Designing a nanobody against a bacterial recombinase-type protein

The target is a bacterial protein containing a resolvase/invertase-type recombinase catalytic domain, and the sequence used may be just one domain of it.

Target sequence: MAAERAALFLATRLPTDPKEAKRRPHPESELADQEARLRELAARECYHVTRVFSEILPEFPEQRPGLKALRTAMWLREIDVILVPSPECLYRDPERLKAFLIEARTLGERVEFLEVPPLYAWVVKEYGWPREWSR

Starting nanobody: EVQLVESGGRLVRTGGSLRLSCAASGSTVSDLAIGWFRQAPGKEREVVALILPGNSYTWHADFVKGRFTISRDNAKNTVYLQMNSLKPEDTAVYYCAARDPYDKGIYWGQGTQVTVSS

The predicted pose of the binder on its target:
């Protein structure tokens, strides 16, 4: 039985003001922490990590090259599951997140999060992939 | 067996418009997830626009948003990519692809060349 292939999708946002910038780790350090935690999840679930996508985003990004690459991999059936630290890494806008989750489900791609903040809980519950269906 | 045939690619000038067609046979386009992809020489294939079954959702890549529009004509069993305000960086071979939600396969057209001159 072959292990499911996993993509990690990492994203962090640049600080919006100088006080936040002084308090937060450097963006590359935040991405490294996200990756380490997702690799621990992948190891627990026996997923084989085959792709890693990452972005460092301004507050209002106009370009999402990492998400575009992830979508391409989804369509080409290069991956089986997408591991993300939290939904806002994909989209802060719940409507865009909903559309992405519907796209993934339509293509047979499961999306898993380390944590789901309350703001996004309803959309993940309604449009996410139930884990029992992946079996 | 789903078959896809692209048409409409040609040479156009910067700022011009072009419509690509993806005619399907062997299945109804409204039952398929259909996407347009492009590949420029020496670059990897990249997704341009998608339309999901049931006509519920479309998605367009950020680099084409506002300029390109994917649509479906069920009567002609055809998916279109309307391309406006074309730029030289849009030069590529454009492919349509189909995914059936119940089928694990990917069905590709043969590709159609779009060339945008200065």
């Amino acid at each position: 039985m072959a292990a499911e292939r996993a993509a990690l999708f990492l994203a962090t946002r640049l600080p919006t003001d100088p006080k936040e910038a002084k308090r937060r780790p450097h963006p590359e350090s935040e991405l490294a922490d996200q990756e380490a935690r997702l690799r621990e999840l992948a190891a627990r679930e026996c997923y084989h990590v085959t792709r890693v996508f990452s972005e460092i985003l301004p507050e209002f990004p106009e370009q999402r090259p990492g998400l575009k690459a992830l979508r391409t991999a989804m369509w080409l059936r290069e991956i089986d599951v997408i591991l993300v630290p939290s939904p806002e890494c994909l989209y802060r806008d719940p409507e865009r997140l909903k559309a992405f989750l519907i796209e993934a489900r339509t293509l047979g791609e499961r999306v898993e999060f380390l944590e789901v903040p309350p703001l996004y809980a309803w959309v993940v519950k309604e449009y996410g992939w139930p884990r029992e269906w992946s079996r | 067996e789903v078959q896809l045939v692209e048409s409409g690619g040609r040479l156009v000038r910067t700022g011009g418009s072009l419509r690509l067609s993806c005619a399907a046979s062997g299945s109804t386009v409204s039952d398929l997830a259909i996407g347009w992809f492009r590949q420029a020489p020496g670059k990897e294939r990249e997704v341009v626009a998608l339309i999901l079954p049931g006509n519920s959702y479309t998605w367009h890549a950020d680099f084409v948003k506002g300029r390109f529009t994917i649509s479906r004509d069920n009567a002609k069993n055809t998916v279109y990519l309307q391309m406006n305000s074309l730029k030289p960086e849009d030069t590529a071979v454009y492919y349509c692809a189909a995914r059936d939600p119940y089928d694990k396969g990917i069905y590709w057209g043969q590709g159609t060349q779009v060339t945008v001159s200065s």

The site is mostly helical, taking in target residues from Lys68 to Leu76 and from Glu95 to Leu107, along with loop residues such as Arg77. All structures and binding effects here are computed, not measured, and may be mistaken.

Numbering is sequential along each chain and follows no antibody scheme. Residues belong to the nanobody unless marked as the target's. Each variant is made from the best design so far, called the reference, and compared with it.

1. Q: Gly35 in CDR1 grazes target Trp75, and Pro53 in CDR2 rests on target Thr106. What do G35D and P53V do? A: Predicted affinity falls sharply, and no reliable pose emerges. Burying a charge beside the tryptophan may be costly, though either mutation could be responsible.

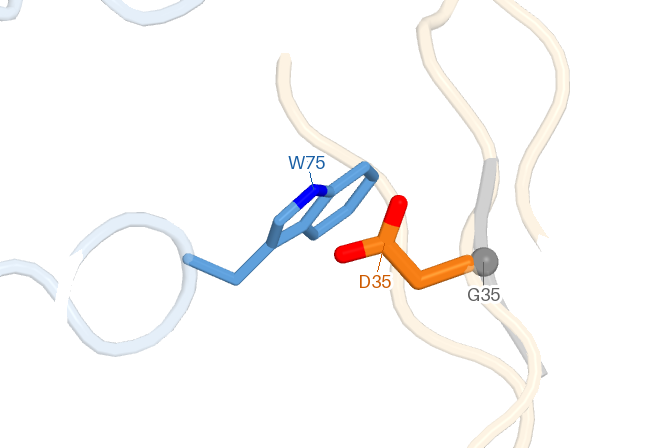
G35D is overlaid on the reference pose near target Trp75, with the old side chain gray, the new one orange and the target blue. Here and below, any dashes link polar atoms that lie close in one sampled model; the description keeps to bonds found in a majority of the models.

2. Q: In CDR2, Leu50 lies against target Trp75 and Tyr57 against target Ala99. How do L50K and Y57R fare? A: The variant comes out far behind in the prediction and cannot be placed with confidence. Charged side chains probably suit these nonpolar contacts poorly.

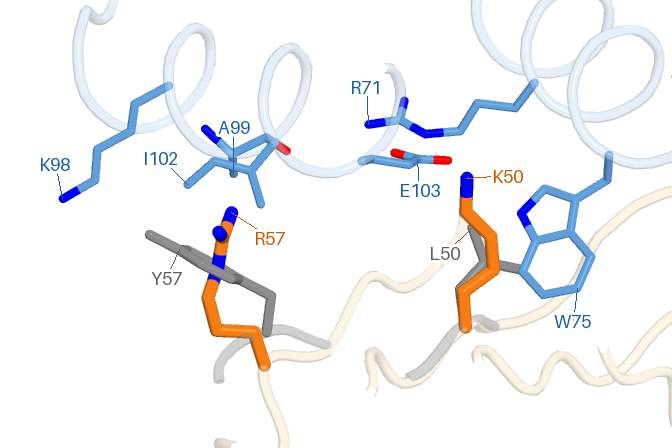
L50K and Y57R are overlaid on the reference pose near target Trp75 and Ala99.

3. Q: In CDR3, Asp100 and Asp103 have no steady contacts, while Lys104 leans on target Arg77 and hydrogen-bonds to it through its own backbone. What follows from D100R, D103S and K104R? A: Predicted affinity rises, and this becomes the reference. Arg104 forms a salt bridge with target Asp80, despite lying near the target's positive Arg5 and Arg77. Arg100 and Ser103 brush target Thr106 and Leu107, respectively. Tyr102 now meets target Arg105 and Thr106, sharing a backbone hydrogen bond with the latter. A better-seated loop may explain the gain, but no mutation is isolated.

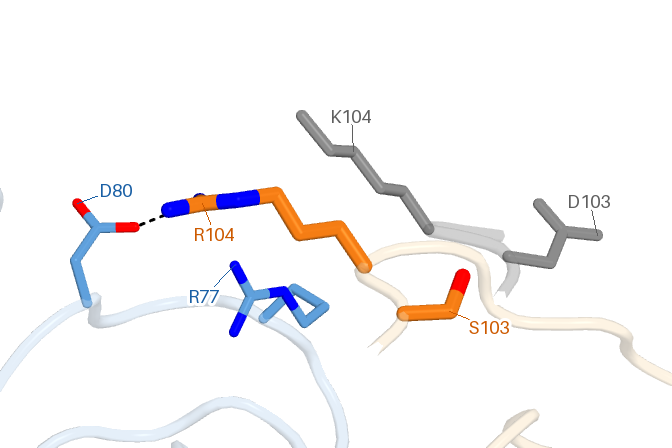
K104R and D103S are shown with target Arg77 and Asp80.

4. Q: Gly35 skims target Trp75, and Trp59 lies against target Lys68 and Arg71. What happens with G35L and W59Y? A: They are predicted to impair binding severely. Leu35 reaches target Trp75, but Phe37 loses its contact with that residue and Arg99 its hydrogen bond to it. Tyr59 keeps only target Arg71. Leucine may crowd its neighbors, while the smaller ring covers less surface.

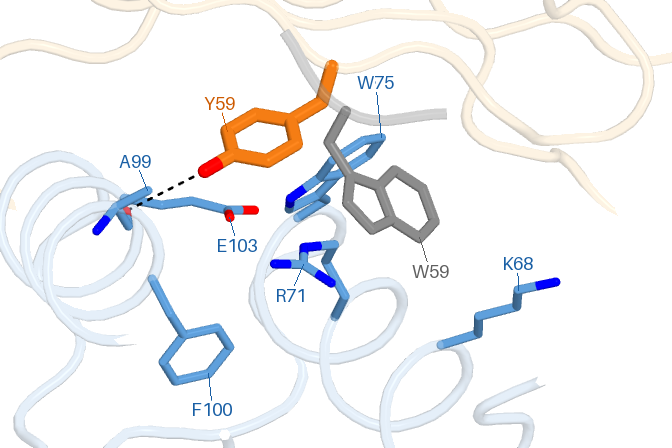
W59Y is shown with target Lys68, Arg71 and Trp75.

5. Q: Arg99 touches target Trp75, Arg77 and Leu107, hydrogen-bonding to the backbones of the first and last, while Arg104 pairs with target Asp80. What do R99A and R104Q bring? A: The variant comes out ahead in the prediction and is carried forward. Ala99 and Ala97 settle against target Trp75, Ala33 gains target Thr106, and Leu52 gains target Ala99. Gln104 only brushes target Arg77, and Pro53 and Tyr102 lose their hold on target Thr106. Removing positive charges near target Arg77 may outweigh the lost bonds.

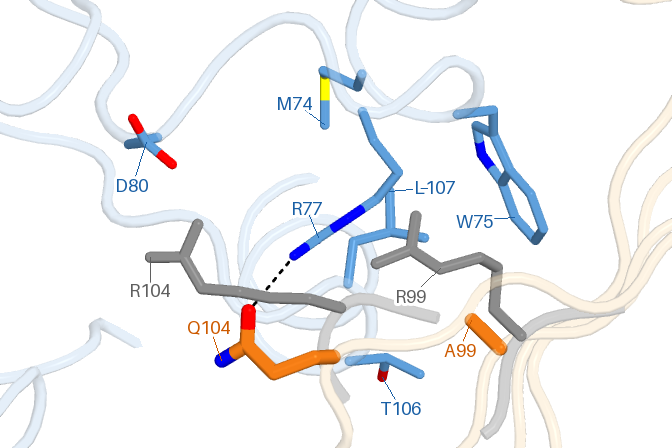
R99A and R104Q appear with target Trp75, Arg77 and Asp80.

6. Q: Leu50 contacts target Trp75 and Glu103, and Leu52 contacts target Ala99, Ile102 and Glu103. How do L50F and L52H compare? A: Predicted affinity falls steeply. Phe50 keeps its partners, but His52 loses target Ala99. Elsewhere, Ala33 leaves target Thr106 and the nanobody's Ala99 leaves target Trp75. The rigid rings may fit less closely than leucines.

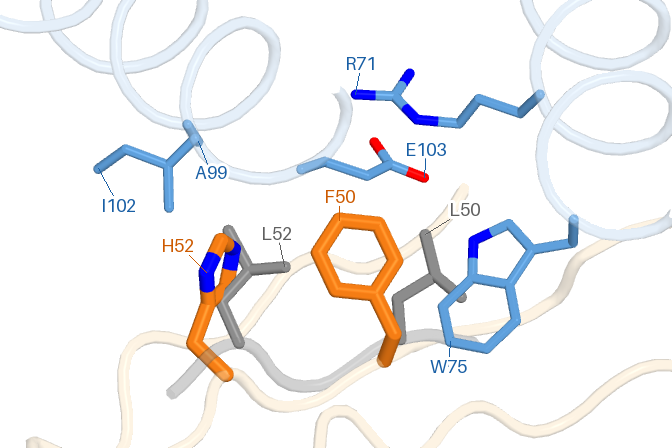
L50F and L52H appear with target Trp75, Ala99, Ile102 and Glu103.

7. Q: The nanobody's Ala99 sits on target Trp75, and Gln104 grazes target Arg77. What is the effect of A99Q and Q104D? A: The pair is predicted to impair binding greatly, leaving no dependable pose. An acid near arginine might look attractive, but there are no reliable contacts to explain the result.

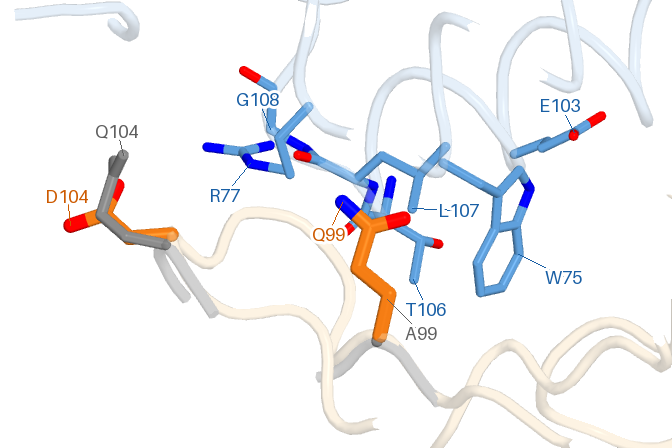
A99Q and Q104D are overlaid on the reference pose near target Trp75 and Arg77.

8. Q: Tyr102 lightly touches target Thr106, as Ser103 does target Leu107. What comes of Y102F and S103W? A: This variant lands far behind in the prediction. Phe102 has no steady partner, yet Trp103 reaches target Gly108 and Trp129, and Ile106 gains target Trp75 and Leu107. These added contacts do not explain the drop.

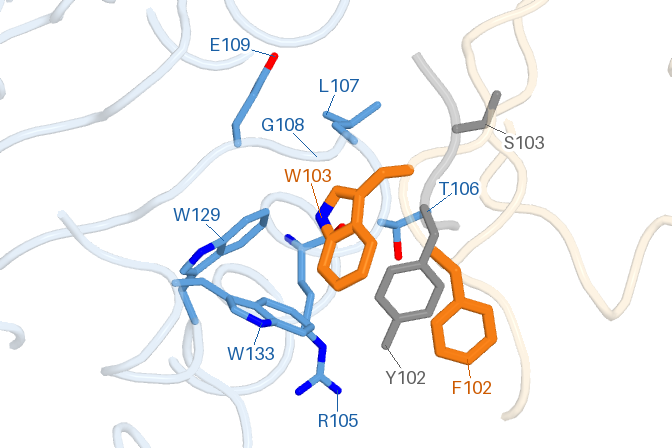
Y102F and S103W are drawn with target Thr106, Gly108 and Trp129.

9. Q: Ile34 and Gly35 skim target Trp75, while Asn55 has no steady contact. How do I34F, G35E and N55S perform? A: Predicted affinity falls a long way. Glu35 hydrogen-bonds to target Trp75 but sits near target Glu103, where repulsion may outweigh that bond. Phe37 gains contact with target Thr72 as Val47 loses its backbone hydrogen bond there. Phe34 and Ser55 add no contacts.

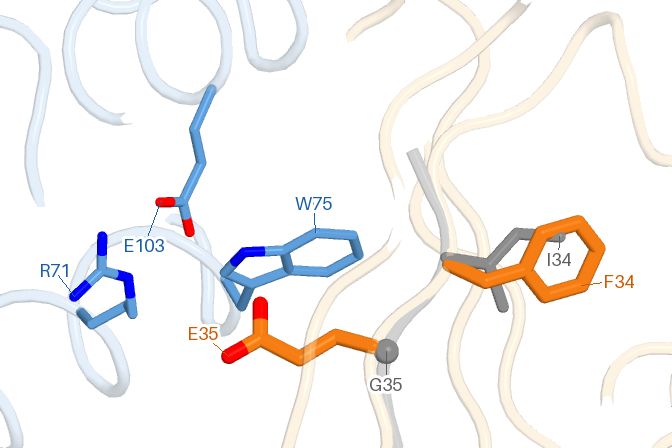
G35E and I34F are drawn with target Arg71, Trp75 and Glu103.

10. Q: Tyr102 brushes target Thr106, and Ile106 rests on target Arg77. What do Y102M and I106V do? A: They are predicted to improve binding, and both enter the reference. Met102 stays in light contact, while Val106 meets target Trp75 as well as Arg77. The shorter branched side chain may fit more neatly, although methionine could also contribute.

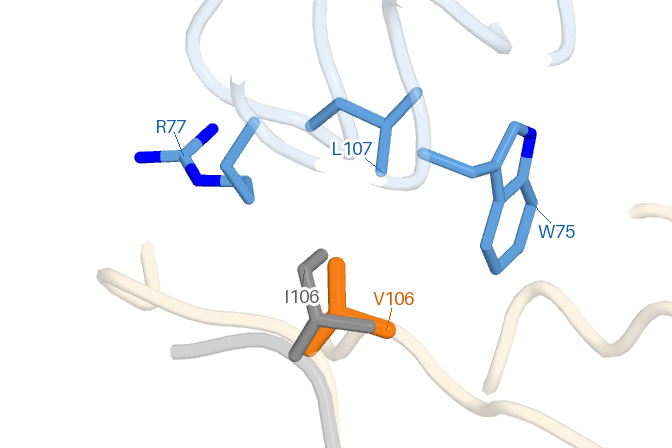
I106V is shown with target Trp75, Arg77 and Leu107.

11. Q: Pro101 sits on target Thr106, which Arg100 grazes, and Gly105 skims target Arg77. What follows from R100N, P101H and G105D? A: Predicted affinity falls heavily, and the pose is uncertain. Replacing proline and glycine together may alter the shape of CDR3.

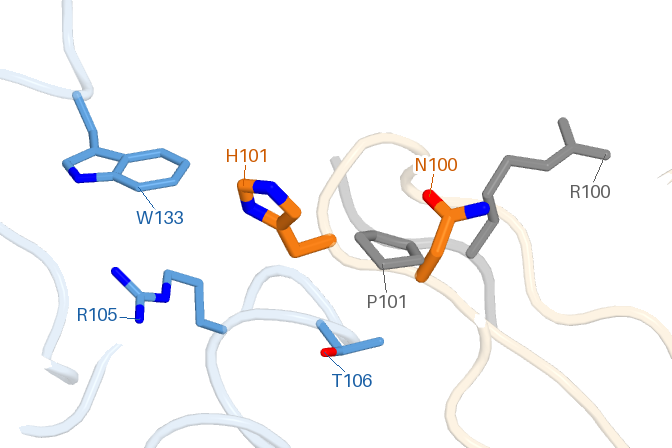
P101H and R100N appear with target Arg105, Thr106 and Trp133.

12. Q: Pro101 contacts target Thr106, and Gln104 just reaches target Arg77. How do P101Y and Q104R fare? A: The variant comes out about level in the prediction, so the reference stays. Tyr101 hydrogen-bonds to target Arg105, and Met102 and Ser103 form backbone hydrogen bonds with target Thr106. Arg104 makes a salt bridge with target Asp80 and hydrogen bonds with target Arg77 and Gly108. Repulsion from target Arg5 and Arg77, plus the cost of shedding water, may cancel these gains.

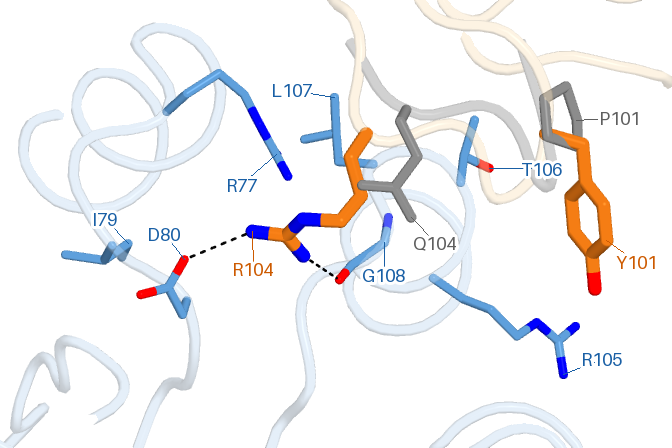
Q104R and P101Y are shown with target Arg77, Asp80 and Arg105.

13. Q: Leu52 lies across target Ala99, Ile102 and Glu103, and Trp59 against target Arg71. What happens with L52T and W59M? A: They are predicted to impair binding strongly, with no trustworthy pose. Losing both the leucine's reach and the broad aromatic ring plausibly leaves the helices poorly covered.

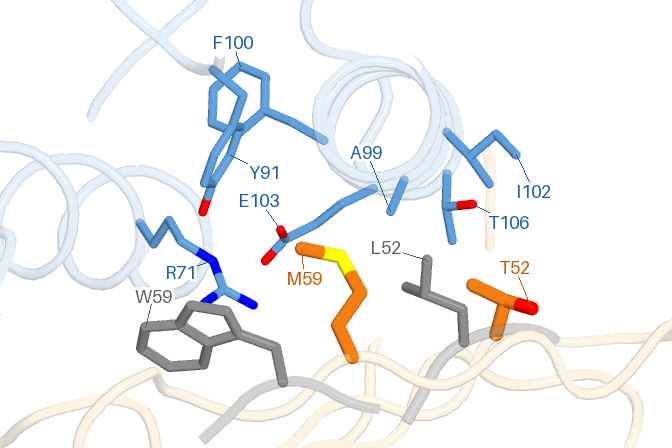
W59M and L52T are drawn with target Arg71, Ala99 and Ile102.

14. Q: Gly54 has no steady partner, Pro101 meets target Thr106, and Gln104 brushes target Arg77. What if G54R joins P101Y and Q104R? A: Predicted affinity hardly moves, and the reference stands. Tyr101 rests on target Arg105 and Thr106, while Arg104 pairs with target Asp80 and Glu109. Arg54 finds no lasting contact, which may be why it adds little.

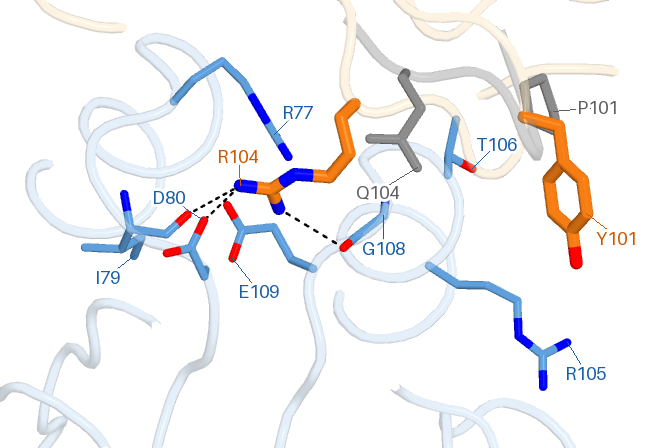
Q104R and P101Y appear with target Asp80, Arg105 and Glu109.

15. Q: Gly35 grazes target Trp75, while Pro53 and Arg100 graze target Thr106. What do G35V, P53Y and R100T bring? A: The variant finishes far behind in the prediction, without a reliable pose. Crowding at position 35 would fit the earlier replacements there, though each came with other mutations.

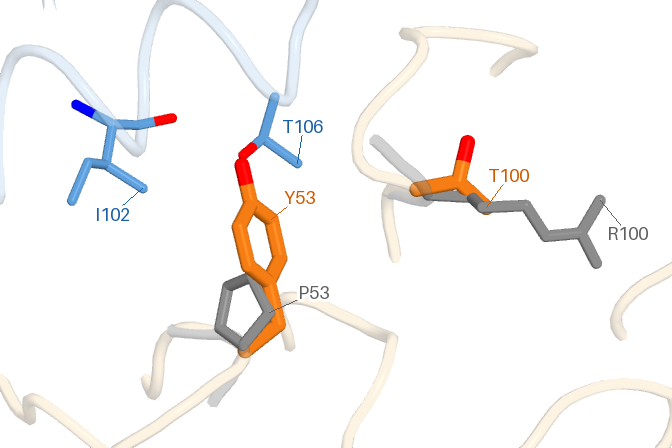
P53Y and R100T are overlaid on the reference pose near target Ile102 and Thr106.

16. Q: Gln104 and Gly105 both skim target Arg77. What is the effect of Q104R and G105T? A: Predicted binding is essentially unchanged, and neither is kept. Arg104 forms salt bridges with target Asp80 and Glu109, Pro53 and Met102 engage target Thr106, and Thr105 has no steady contact. Nearby positive charges may again offset the attraction.

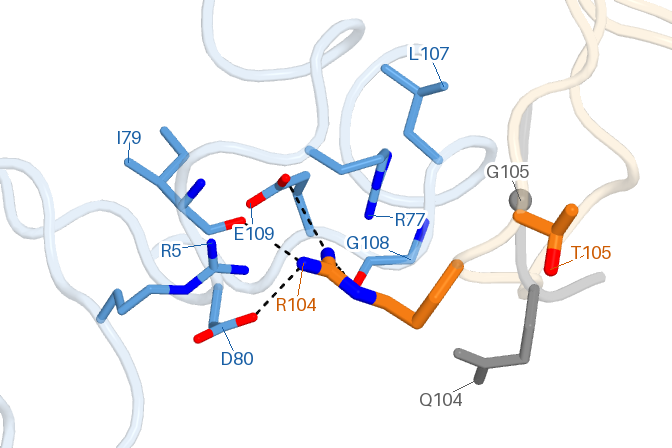
Q104R and G105T are shown with target Arg5, Arg77, Asp80 and Glu109.

17. Q: Asn55 lacks a steady contact, and Gln104 lightly touches target Arg77. How do N55S and Q104R compare? A: Predicted affinity stays about the same, and the reference is retained. Ser55 remains unengaged, while Arg104 pairs with target Asp80 close to target Arg77. This patch of mixed charge seems to offer arginine little net advantage.

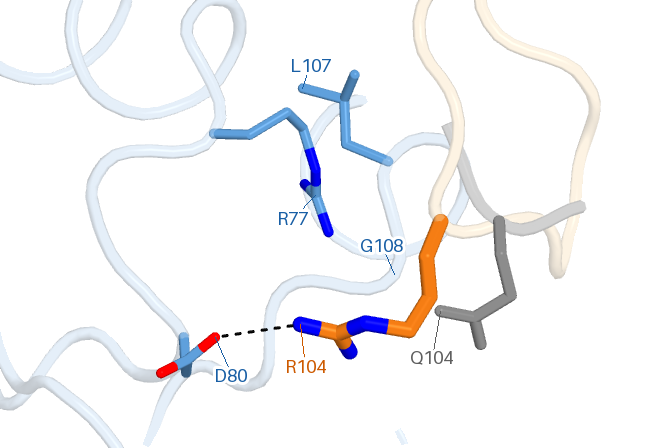
Q104R is drawn with target Arg77 and Asp80.

The best design is variant 10, which comes out far ahead of the start in the prediction and has a confidently modelled interface. It carries R99A, D100R, Y102M, D103S, K104Q and I106V, all in CDR3.

Final nanobody: EVQLVESGGRLVRTGGSLRLSCAASGSTVSDLAIGWFRQAPGKEREVVALILPGNSYTWHADFVKGRFTISRDNAKNTVYLQMNSLKPEDTAVYYCAAARPMSQGVYWGQGTQVTVSS

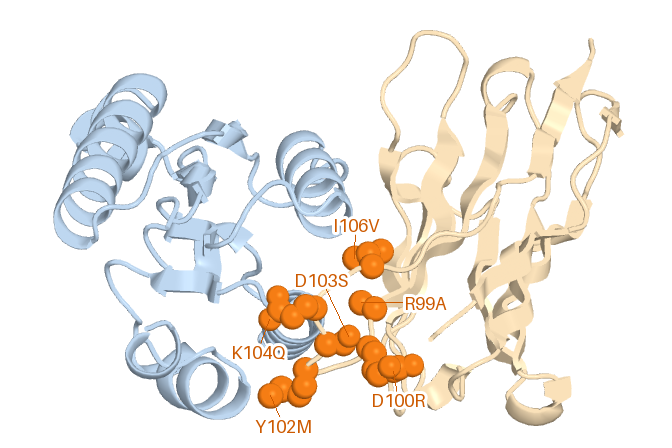
The final complex shows the target in pale blue, the nanobody in pale orange and the mutated side chains as orange spheres.

The predictions favor a nonpolar cradle for target Trp75, made of Phe37, Leu50 and the compact Ala33, Ala97, Ala99 and Val106. They also favor keeping aliphatic Leu52 and aromatic Tyr57 and Trp59 against the helices, with Pro101 on target Thr106. The framework contributes through Trp108 on target Leu76, acidic Glu46 and aromatic Phe63 at target Lys68, and hydrogen bonds from Val47 and Asp62 to target Thr72 and Arg64, respectively. Neutral glutamine is enough at position 104, where variants with extra salt bridges bring no further predicted gain.

Because the mutations come in groups, the cautions are inferences. The predictions favor leaving Gly35 and Pro53 alone, keeping position 99 small, and avoiding charged, polar or ring-bearing replacements for Leu50 and Leu52. At this site, a close nonpolar fit appears to matter more than additional contacts.